Comparing antibody variants against a fungal DUF1748 protein

The target is a fungal DUF1748-domain-containing protein, its residues written without a prefix: MFKMIGRLAHISFDLVLISGFLAGVKRTTGITPNLDSIENKDVQYYATKYLNLGESVFDNTAAFLGNSQYFTRK

The starting antibody Fv, with heavy (H:) and light (L:) chains each numbered sequentially: VH: EVQLVQSGAEVKKPGSSVKVSCKASGGTSIFYTDSWVRQAPGQGLEWMGGIIPIFGIINYAQKFQGRVTITADESTSTAYMELSSLRSEDTAVYYCARSDVLPELLDSWGQGTLVTVSS VL: NFMLTQPHSVSESPGKTVTISCTRSSGSIDKVYIYWYQQRPGSAPTTVIYRDDERPSGVPDRFSGSIDSSSNSASLTISGLKTEDEADYYCQSEDQSTNVLVFGGGTKLTVL

Folding the sequences together gives this model.
């Protein structure tokens, strides 16, 4: 049970990191998943929420690092 | 299955603060969202904000930004909403509500806490 | 940001059918889910429709939900009205861009 919980936590963390990475890709290149072409409403709705999670992760990370003495703006 | 029990009614003077508690029991998920919704006498429901404790994510309605503070204590399964700088128009019933499987659906509601602001 | 607009009140006789509208002011209603709550006097709200048209366990099948894309609105339909259906009804949705929940203004249903 604990090993299975550890794997789920790792997978969840990876998914969160991927969403933040996709937010970074969108901000630097304008390239983002084409959700408007998705016909399934559930897939479209929750994919949108996933990408929005990535935007929040990106903003919070930038705010946190921007207040750290160990990071600088270039 | 989730039961939400709120703290008792309060009478407050303008300019003061109120902190309402909401204790949950019976839940098994850690991915829940707790929301606060108020309802002035004879008026509709108004979402104030919500918290997702496991992620530490807090969202506030713009109208209450700067006056409302929402917190959670996972060890006691209790959420809190504090509203500062009270005015007479803040007189309302304050509900906590929980989203479980569907984060945008308020599945479970507390009994409500009447906060009266009178001079 | 968007608003959900409901009629202030509706009334109908027992046994008849009533429809309560919920119009979204901006953004497509087709890309979000609409939820409906019933609130009886002195009580907390309870869910009667979730995800546009699904009923929770224990909600009678005379309650139904629908979406009209052309008018950018949702509807709650209650057939076979009973006096116990007299309540306030709220539609609700999420603003995905801000993660806030938005309620309609509410509709008082009177069963005459």
């Amino acid at each position: 049970m604990f090993k299975m919980i550890g794997r789920l936590a790792h997978i969840s963390f990876d998914l969160v990191l991927i969403s933040g990475f996709l937010a970074g890709v969108k901000r630097t290149t304008g390239i983002t998943p084409n959700l408007d072409s998705i016909e399934n409403k559930d897939v479209q709705y929750y994919a949108t929420k996933y990408l929005n999670l990535g935007e929040s992760v990106f903003d919070n990370t930038a705010a946190f690092l921007g207040n750290s003495q160990y990071f600088t703006r270039k | 299955e989730v039961q939400l029990v709120q703290s008792g009614a309060e009478v407050k003077k303008p300019g003061s603060s109120v902190k309402v508690s909401c204790k949950a029991s019976g839940g098994t998920s850690i991915f829940y969202t707790d929301s606060w919704v108020r309802q002035a006498p004879g008026q509709g429901l108004e979402w104030m904000g919500g918290i997702i404790p496991i992620f530490g994510i807090i969202n506030y309605a713009q109208k209450f930004q700067g006056r409302v503070t929402i917190t959670a204590d996972e060890s006691t399964s209790t959420a809190y909403m504090e509203l500062s700088s009270l005015r007479s128009e803040d007189t309302a019933v304050y509900y906590c509500a929980r989203s479980d499987v569907l984060p945008e659906l308020l599945d479970s509601w507390g009994q409500g806490t009447l906060v009266t602001v009178s001079s | 940001n968007f608003m959900l607009t409901q009629p202030h009140s509706v009334s109908e006789s027992p046994g008849k059918t009533v429809t309560i509208s919920c119009t979204r002011s901006s953004g497509s209603i087709d890309k979000v889910y609409i939820y409906w709550y019933q609130q009886r006097p002195g009580s907390a709200p309870t869910t009667v429709i979730y995800r546009d048209d699904e009923r929770p366990s224990g909600v009678p099948d005379r309650f139904s939900g629908s979406i009209d894309s052309s008018s950018n609105s949702a509807s709650l339909t209650i057939s076979g009205l009973k006096t116990e259906d007299e309540a306030d009804y709220y539609c609700q949705s999420e603003d995905q861009s801000t993660n806030v929940l938005v309620f309609g203004g509410g509709t008082k249903l009177t069963v005459l």

All structures and binding outcomes here are computed predictions, with no experiment behind them.

Step 1. Is the variant with L:R51L and L:Q96W predicted to bind more strongly or more weakly than the start?

Result: More weakly. Neither design settles into a reliable pose, so contacts cannot explain the difference. The start remains the incumbent, the best design so far and the base for the next step.

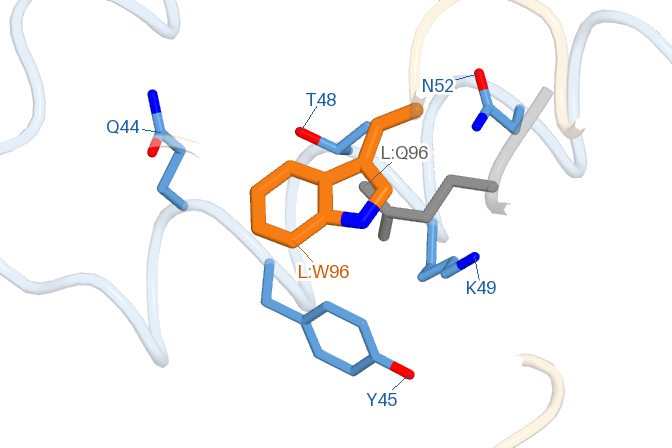
L:Q96W with target Q44, Y45, T48, K49 and N52, showing the old side chain in gray, the new in orange and target residues in blue. Each close-up shows one of several predicted models, with close polar atoms joined by dashes; the text goes by what most predictions agree on, which may be fewer bonds.

Step 2. Is predicted binding gained or reduced with L:D30G and L:D52N?

Result: Reduced. Each swap removes a negative charge, from CDR-L1 and CDR-L2 respectively, but with the binder's placement still uncertain, the cause is unclear.

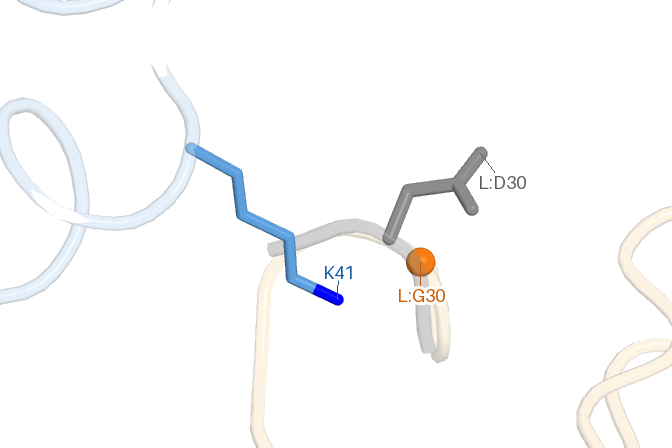
L:D30G with target K41.

Step 3. Would ordering H:E104A with L:Q96L be expected to give a better binder?

Result: Yes, a far better one, and both swaps carry forward. A definite pose now appears, in which L:L96 of CDR-L3 rests against target Y45 and T48 and forms a backbone hydrogen bond with N52. H:A104 of CDR-H3 only grazes Y45. Leucine may suit the tyrosine ring, and alanine may relieve an awkwardly placed charge, but the credit cannot be divided.

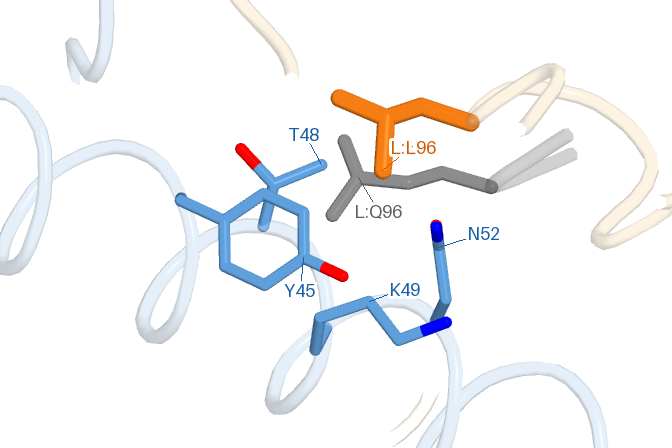
L:Q96L with target Y45, T48, K49 and N52.

Step 4. With H:I57H and L:N99W, would the modelled binder hold the target more firmly?

Result: No, far less firmly. In CDR-H2, H:H57 hydrogen-bonds to target S56 instead of packing against it. L:W99 makes the opposite trade, giving up a hydrogen bond to target K49 to lean on L53. Either exchange could be the costly one.

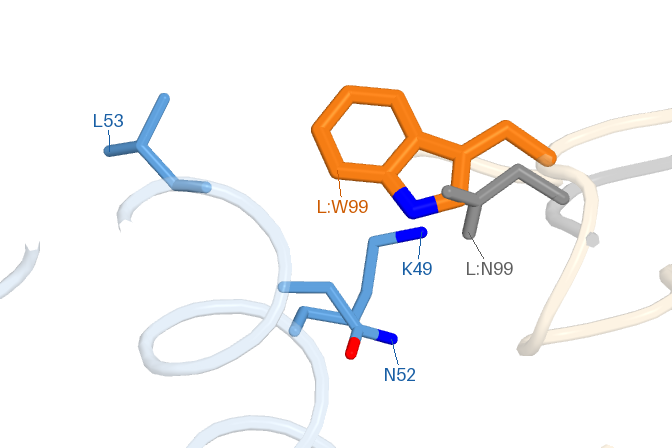
L:N99W with target K49, N52 and L53.

Step 5. Is the variant with H:F55L and L:Y33E a stronger or weaker predicted binder than the incumbent?

Result: Much weaker, with no dependable pose. In the incumbent, H:F55 lies against target L53, while L:Y33 contacts K41 and Y45 and hydrogen-bonds to D42. Both aromatic rings are removed, and a glutamate near D42 may add repulsion.

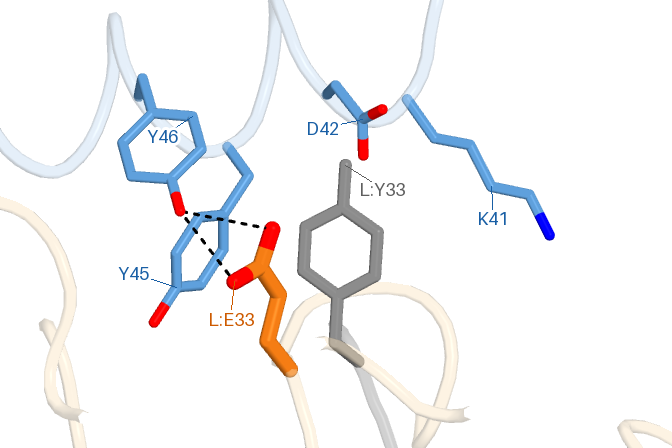
L:Y33E with target K41, D42, Y45 and Y46.

Step 6. Is computed binding gained or reduced with H:P103Y and L:E94W?

Result: Greatly reduced, and the binder's placement becomes uncertain. The incumbent's H:P103 nestles against target Y46 and K49. Its L:E94 touches and hydrogen-bonds to Y45 and forms a salt bridge with K49. Tryptophan cannot supply that charge, and two large rings may crowd this patch.

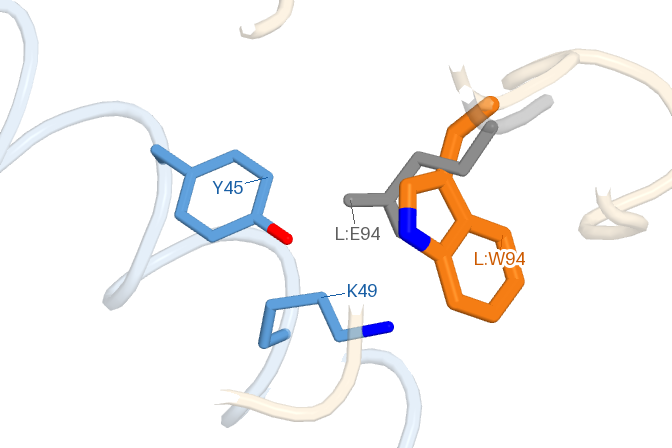
L:E94W with target Y45 and K49, the variant overlaid on the earlier design's pose.

Step 7. Would L:D30G with L:E94Y give a better predicted binder than the incumbent?

Result: No, a far worse one. L:G30 brushes target K41 much as aspartate does. L:Y94 still meets Y45 but loses both the hydrogen bond and the K49 salt bridge, a plausible source of the drop. The pose shifts too, breaking the bond from L:L96 to N52, and new backbone hydrogen bonds involving target Y46 and D36 apparently fail to compensate.

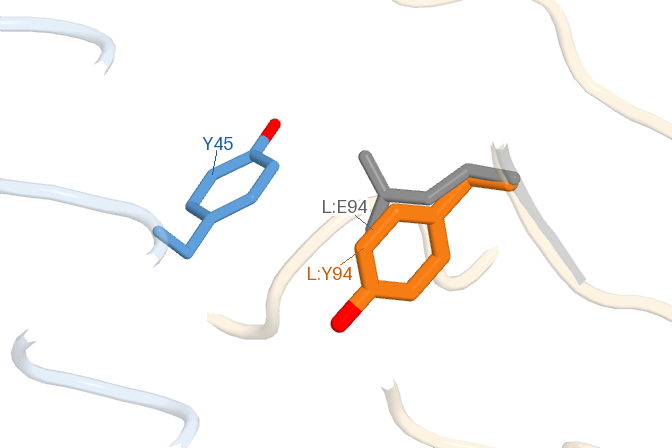
L:E94Y with target Y45, the old binder overlaid on the new pose.

Step 8. Given H:P103K and L:N99E, would the binder be expected to grip more firmly?

Result: No, about as firmly as before, so the incumbent stays. L:E99 turns a hydrogen bond to target K49 into a salt bridge and also bonds to N52. However, H:K103 only skims Y46 and K49, where proline packs, and L:K31 loses its salt bridge to D36. Gains and losses may cancel.

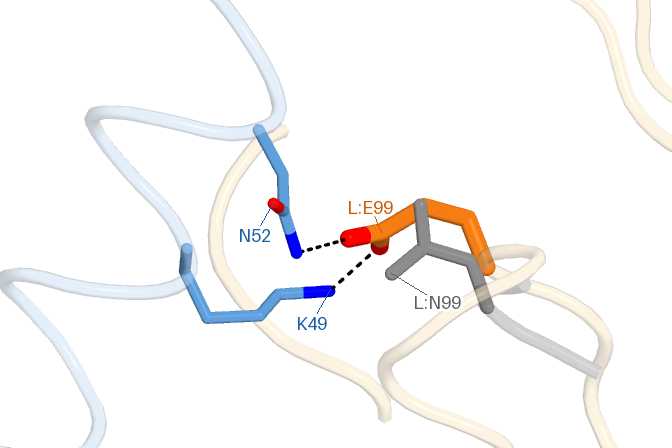
L:N99E with target K49 and N52.

Step 9. Do L:R51N and L:E94L make a stronger or weaker predicted binder?

Result: Far weaker, without a reliable pose. The swaps remove two salt bridges, from L:R51 to target D42 and from L:E94 to K49. Leucine also cannot make glutamate's hydrogen bond to Y45. Losing these polar links together is the likely explanation.

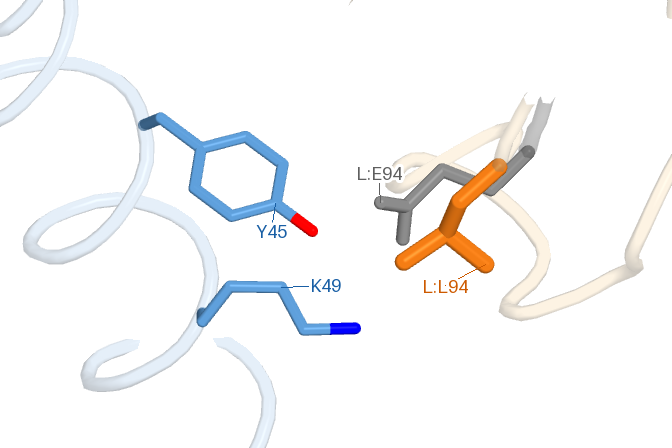
L:E94L with target Y45 and K49, the variant overlaid on the earlier design's pose.

Step 10. Is modelled binding gained or reduced with H:P103E and L:P56A?

Result: Gained, and both swaps join the incumbent. H:E103 gives up proline's contact with target K49 but stays against Y46 and adds a hydrogen bond to it. New packing joins H:I57 to N60, H:V101 to L53 and L:V32 to Y45, although the salt bridges of L:K31 and L:R51 disappear. Neither L:P56 nor L:A56 consistently reaches the target, so H:E103 is the likelier contributor, though it is not tested alone.

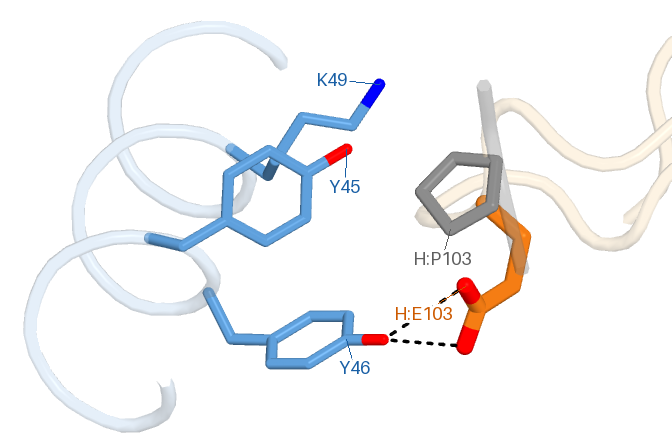
H:P103E with target Y45, Y46 and K49.

Step 11. Would ordering L:D53S with L:E94D be expected to give a better binder?

Result: No, an equivalent one, and neither swap is kept. L:D53S involves no lasting target contact. L:D94 is one carbon shorter than glutamate and stops packing against target K49, yet retains the salt bridge and both interactions with Y45, which may be what matters. Elsewhere, L:L96 picks up T48 and H:F55 leaves L53.

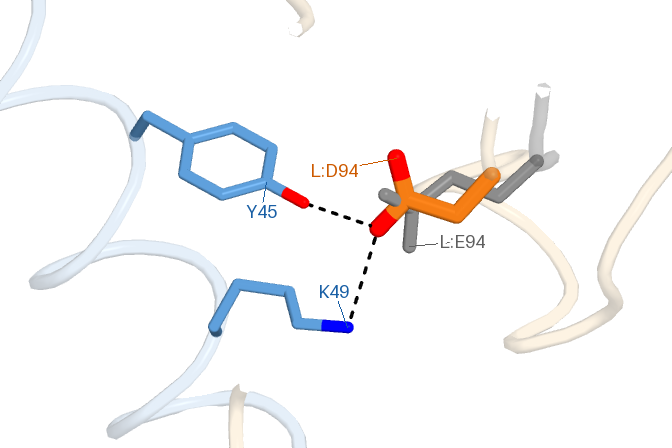
L:E94D with target Y45 and K49.

Step 12. With H:V101I and L:E94D, would the modelled hold be firmer?

Result: No, about as firm, leaving the incumbent in place. H:I101 rests on target L53 just as valine does, and L:D94 again preserves the polar links to Y45 and K49. H:F55 loses touch with L53 at no evident net cost.

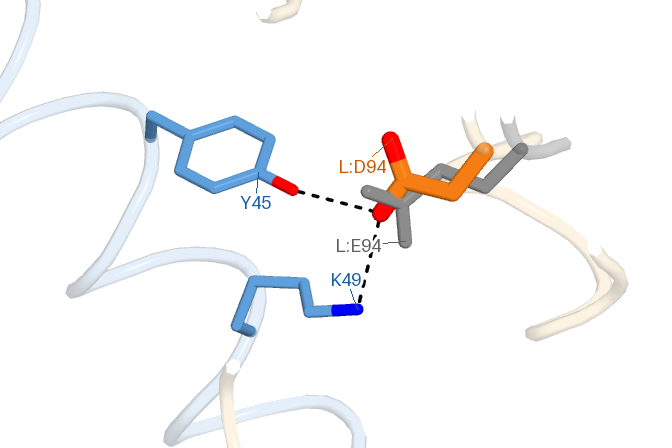
L:E94D with target Y45 and K49.

Step 13. Is the variant with L:Y33K and L:L96S predicted to be stronger or weaker?

Result: Much weaker. L:K33 forms a salt bridge with target D42 and still meets Y45, but no longer covers K41. L:S96 keeps the backbone bond to N52 while losing leucine's packing against Y45 and K49. Y45 also loses its contact with L:V32 and its hydrogen bond to L:E94. New charge pairs, including L:D30 with K41, seem a poor substitute.

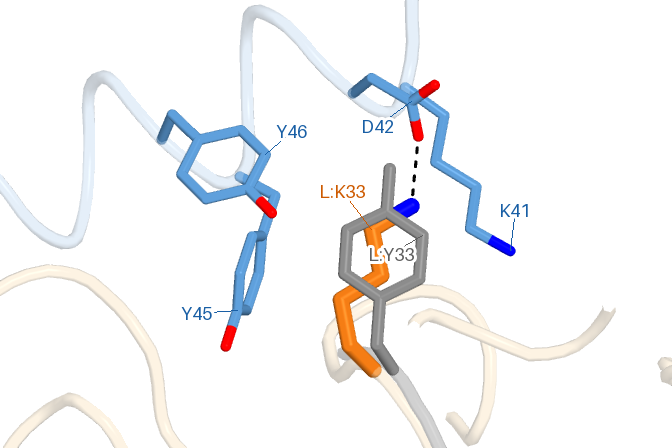
L:Y33K with target K41, D42, Y45 and Y46.

Step 14. Is predicted binding gained or reduced with L:V32G and L:E94D?

Result: Neither; it is essentially unchanged, and the incumbent stays. L:G32 loses valine's contact with target Y45 but keeps the backbone hydrogen bond to K41. L:D94 maintains its links to Y45 and K49, and L:L96 adds T48. The valine side chain appears dispensable in this setting.

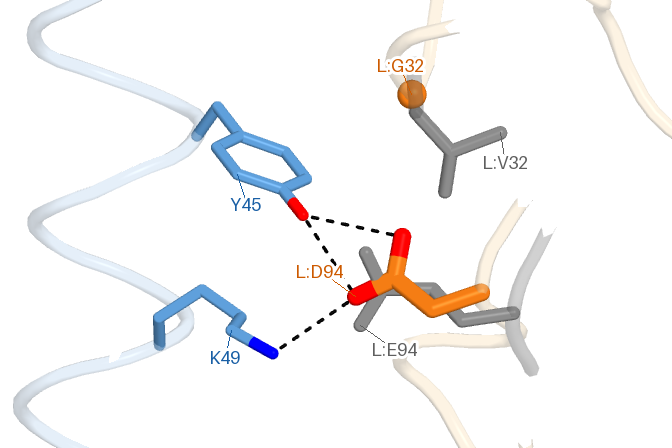
L:E94D and L:V32G with target Y45 and K49.

Step 15. Would H:V101I with L:D30K give a better computed binder?

Result: No, a comparable one, which is not adopted. H:I101 still contacts target L53, while H:F55 moves from L53 to F13. L:K30 keeps the hydrogen bond to K41 despite the reversed charge, probably because that bond runs through the backbone.

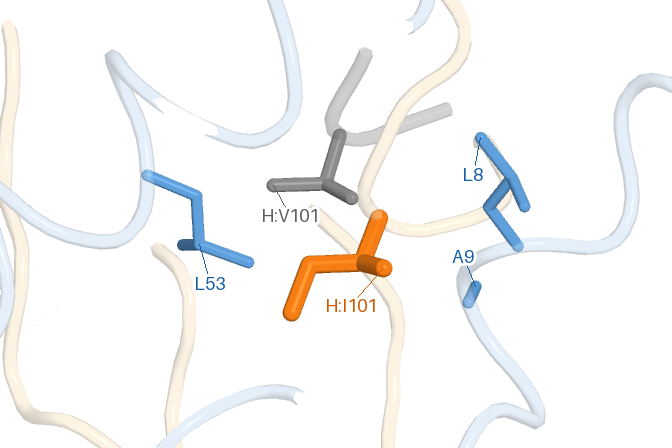
H:V101I with target L8, A9 and L53.

Step 16. If it carried L:Y33F and L:E94L, would the binder be predicted to hold more firmly?

Result: No, far less firmly. L:F33 lies against target K41, D42, Y45 and Y46 but lacks the hydroxyl that bonds to D42. L:L94 touches K49 without a salt bridge and lets go of Y45. H:L102 and L:V32 lose packing as well. Nonpolar contact apparently cannot replace these polar links.

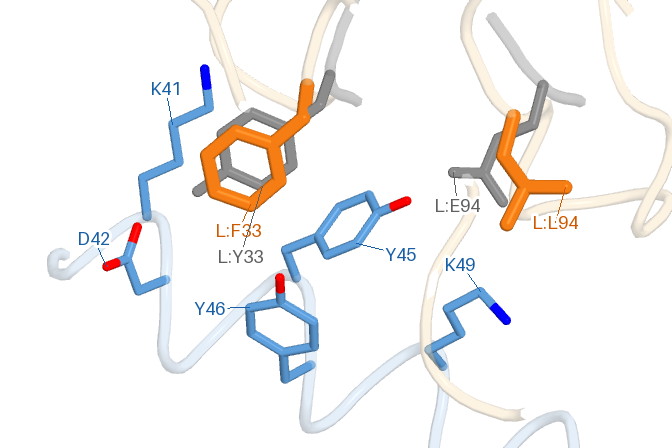
L:Y33F and L:E94L with target K41, D42, Y45, Y46 and K49.

Step 17. Do H:I30D and H:A104Y make a stronger or weaker modelled binder?

Result: Weaker. In CDR-H1, H:D30 loses isoleucine's contact with target F13, and H:I54 leaves that ring too. H:Y104 gains packing against K49, and H:F31 and H:L102 reach I11. A charge probably suits F13 poorly, though the bulk of H:Y104 could also be responsible.

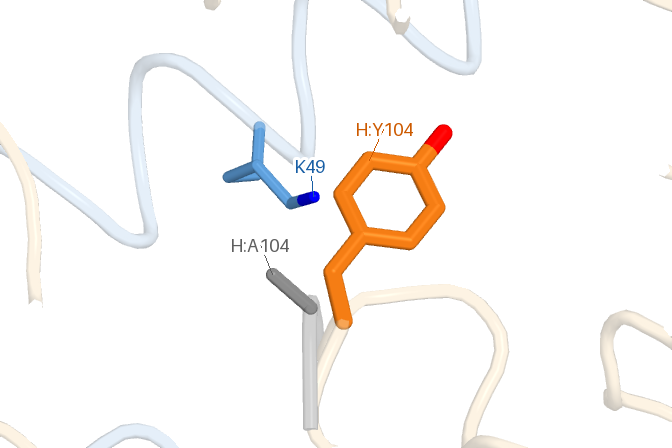
H:A104Y with target K49, the old binder overlaid on the new pose.

Step 18. Is computed binding gained or reduced with H:L102N and L:Y33F?

Result: Reduced. Where H:L102 presses against target K49 and L53, the polar H:N102 only brushes Y45, Y46 and K49. L:F33 again trades the D42 hydrogen bond for broader packing. H:I30 and H:F31 also leave F13, and H:I57 leaves N60, suggesting a loosened heavy chain, though either swap may contribute.

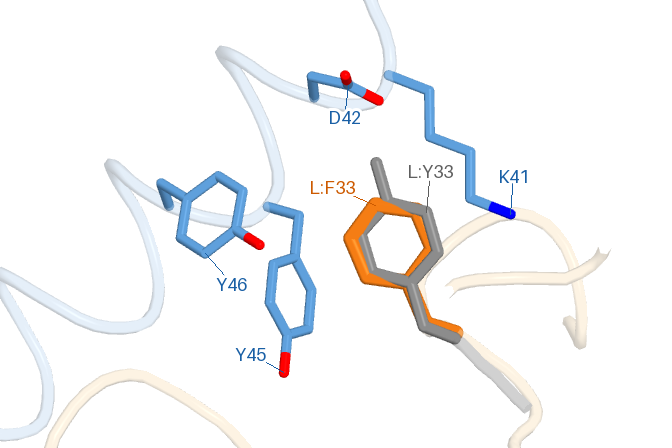
L:Y33F with target K41, D42, Y45 and Y46.

The best design in the series is that of step 10, carrying H:P103E, H:E104A, L:P56A and L:Q96L. It is predicted to bind far better than the start, with moderate confidence in its interface.

Its sequence: VH: EVQLVQSGAEVKKPGSSVKVSCKASGGTSIFYTDSWVRQAPGQGLEWMGGIIPIFGIINYAQKFQGRVTITADESTSTAYMELSSLRSEDTAVYYCARSDVLEALLDSWGQGTLVTVSS VL: NFMLTQPHSVSESPGKTVTISCTRSSGSIDKVYIYWYQQRPGSAPTTVIYRDDERASGVPDRFSGSIDSSSNSASLTISGLKTEDEADYYCQSEDLSTNVLVFGGGTKLTVL

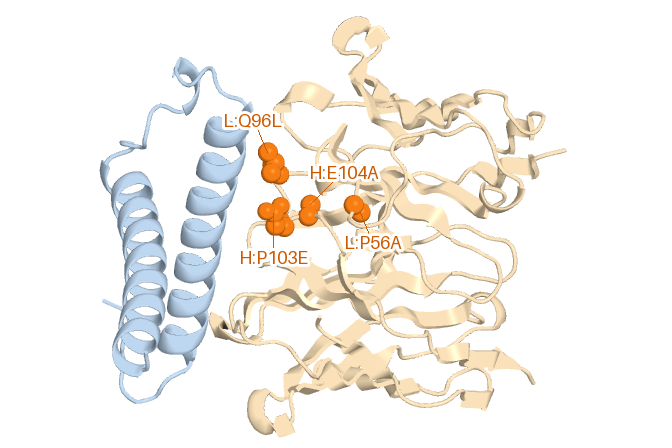
The whole final complex, with the target pale blue, the binder pale orange and side chains that differ from the start as orange spheres.

Along the target's helical stretch from K41 to N52, the predictions favor packing combined with well-placed polar groups. They prefer an acid at L:94, glutamate or aspartate, to link Y45 and K49, and tyrosine at L:33 to cover K41 and Y45 while bonding to D42. The best design also sets leucine at L:96 against Y45 and K49, glutamate at H:103 against Y46 and aspartate at L:52 opposite K41, with a small alanine at H:104.

Around target F13, V16, L53 and V57, the predictions favor hydrophobic side chains. H:I30, H:F31 and H:I54 gather on F13, while H:F55, H:I57, H:V101 and H:L102 cover the rest. There is some latitude for isoleucine at H:101, and at L:30 and L:32, where backbone hydrogen bonds survive a change of side chain.

The predictions disfavor removing the acid at L:94, replacing L:Y33, putting polar residues at H:30, H:57, H:102 or L:96, and adding large rings at L:96, L:99, H:103 or H:104. Because the swaps come in pairs, each preference is an inference, best supported at L:94 and L:33, where several variants agree.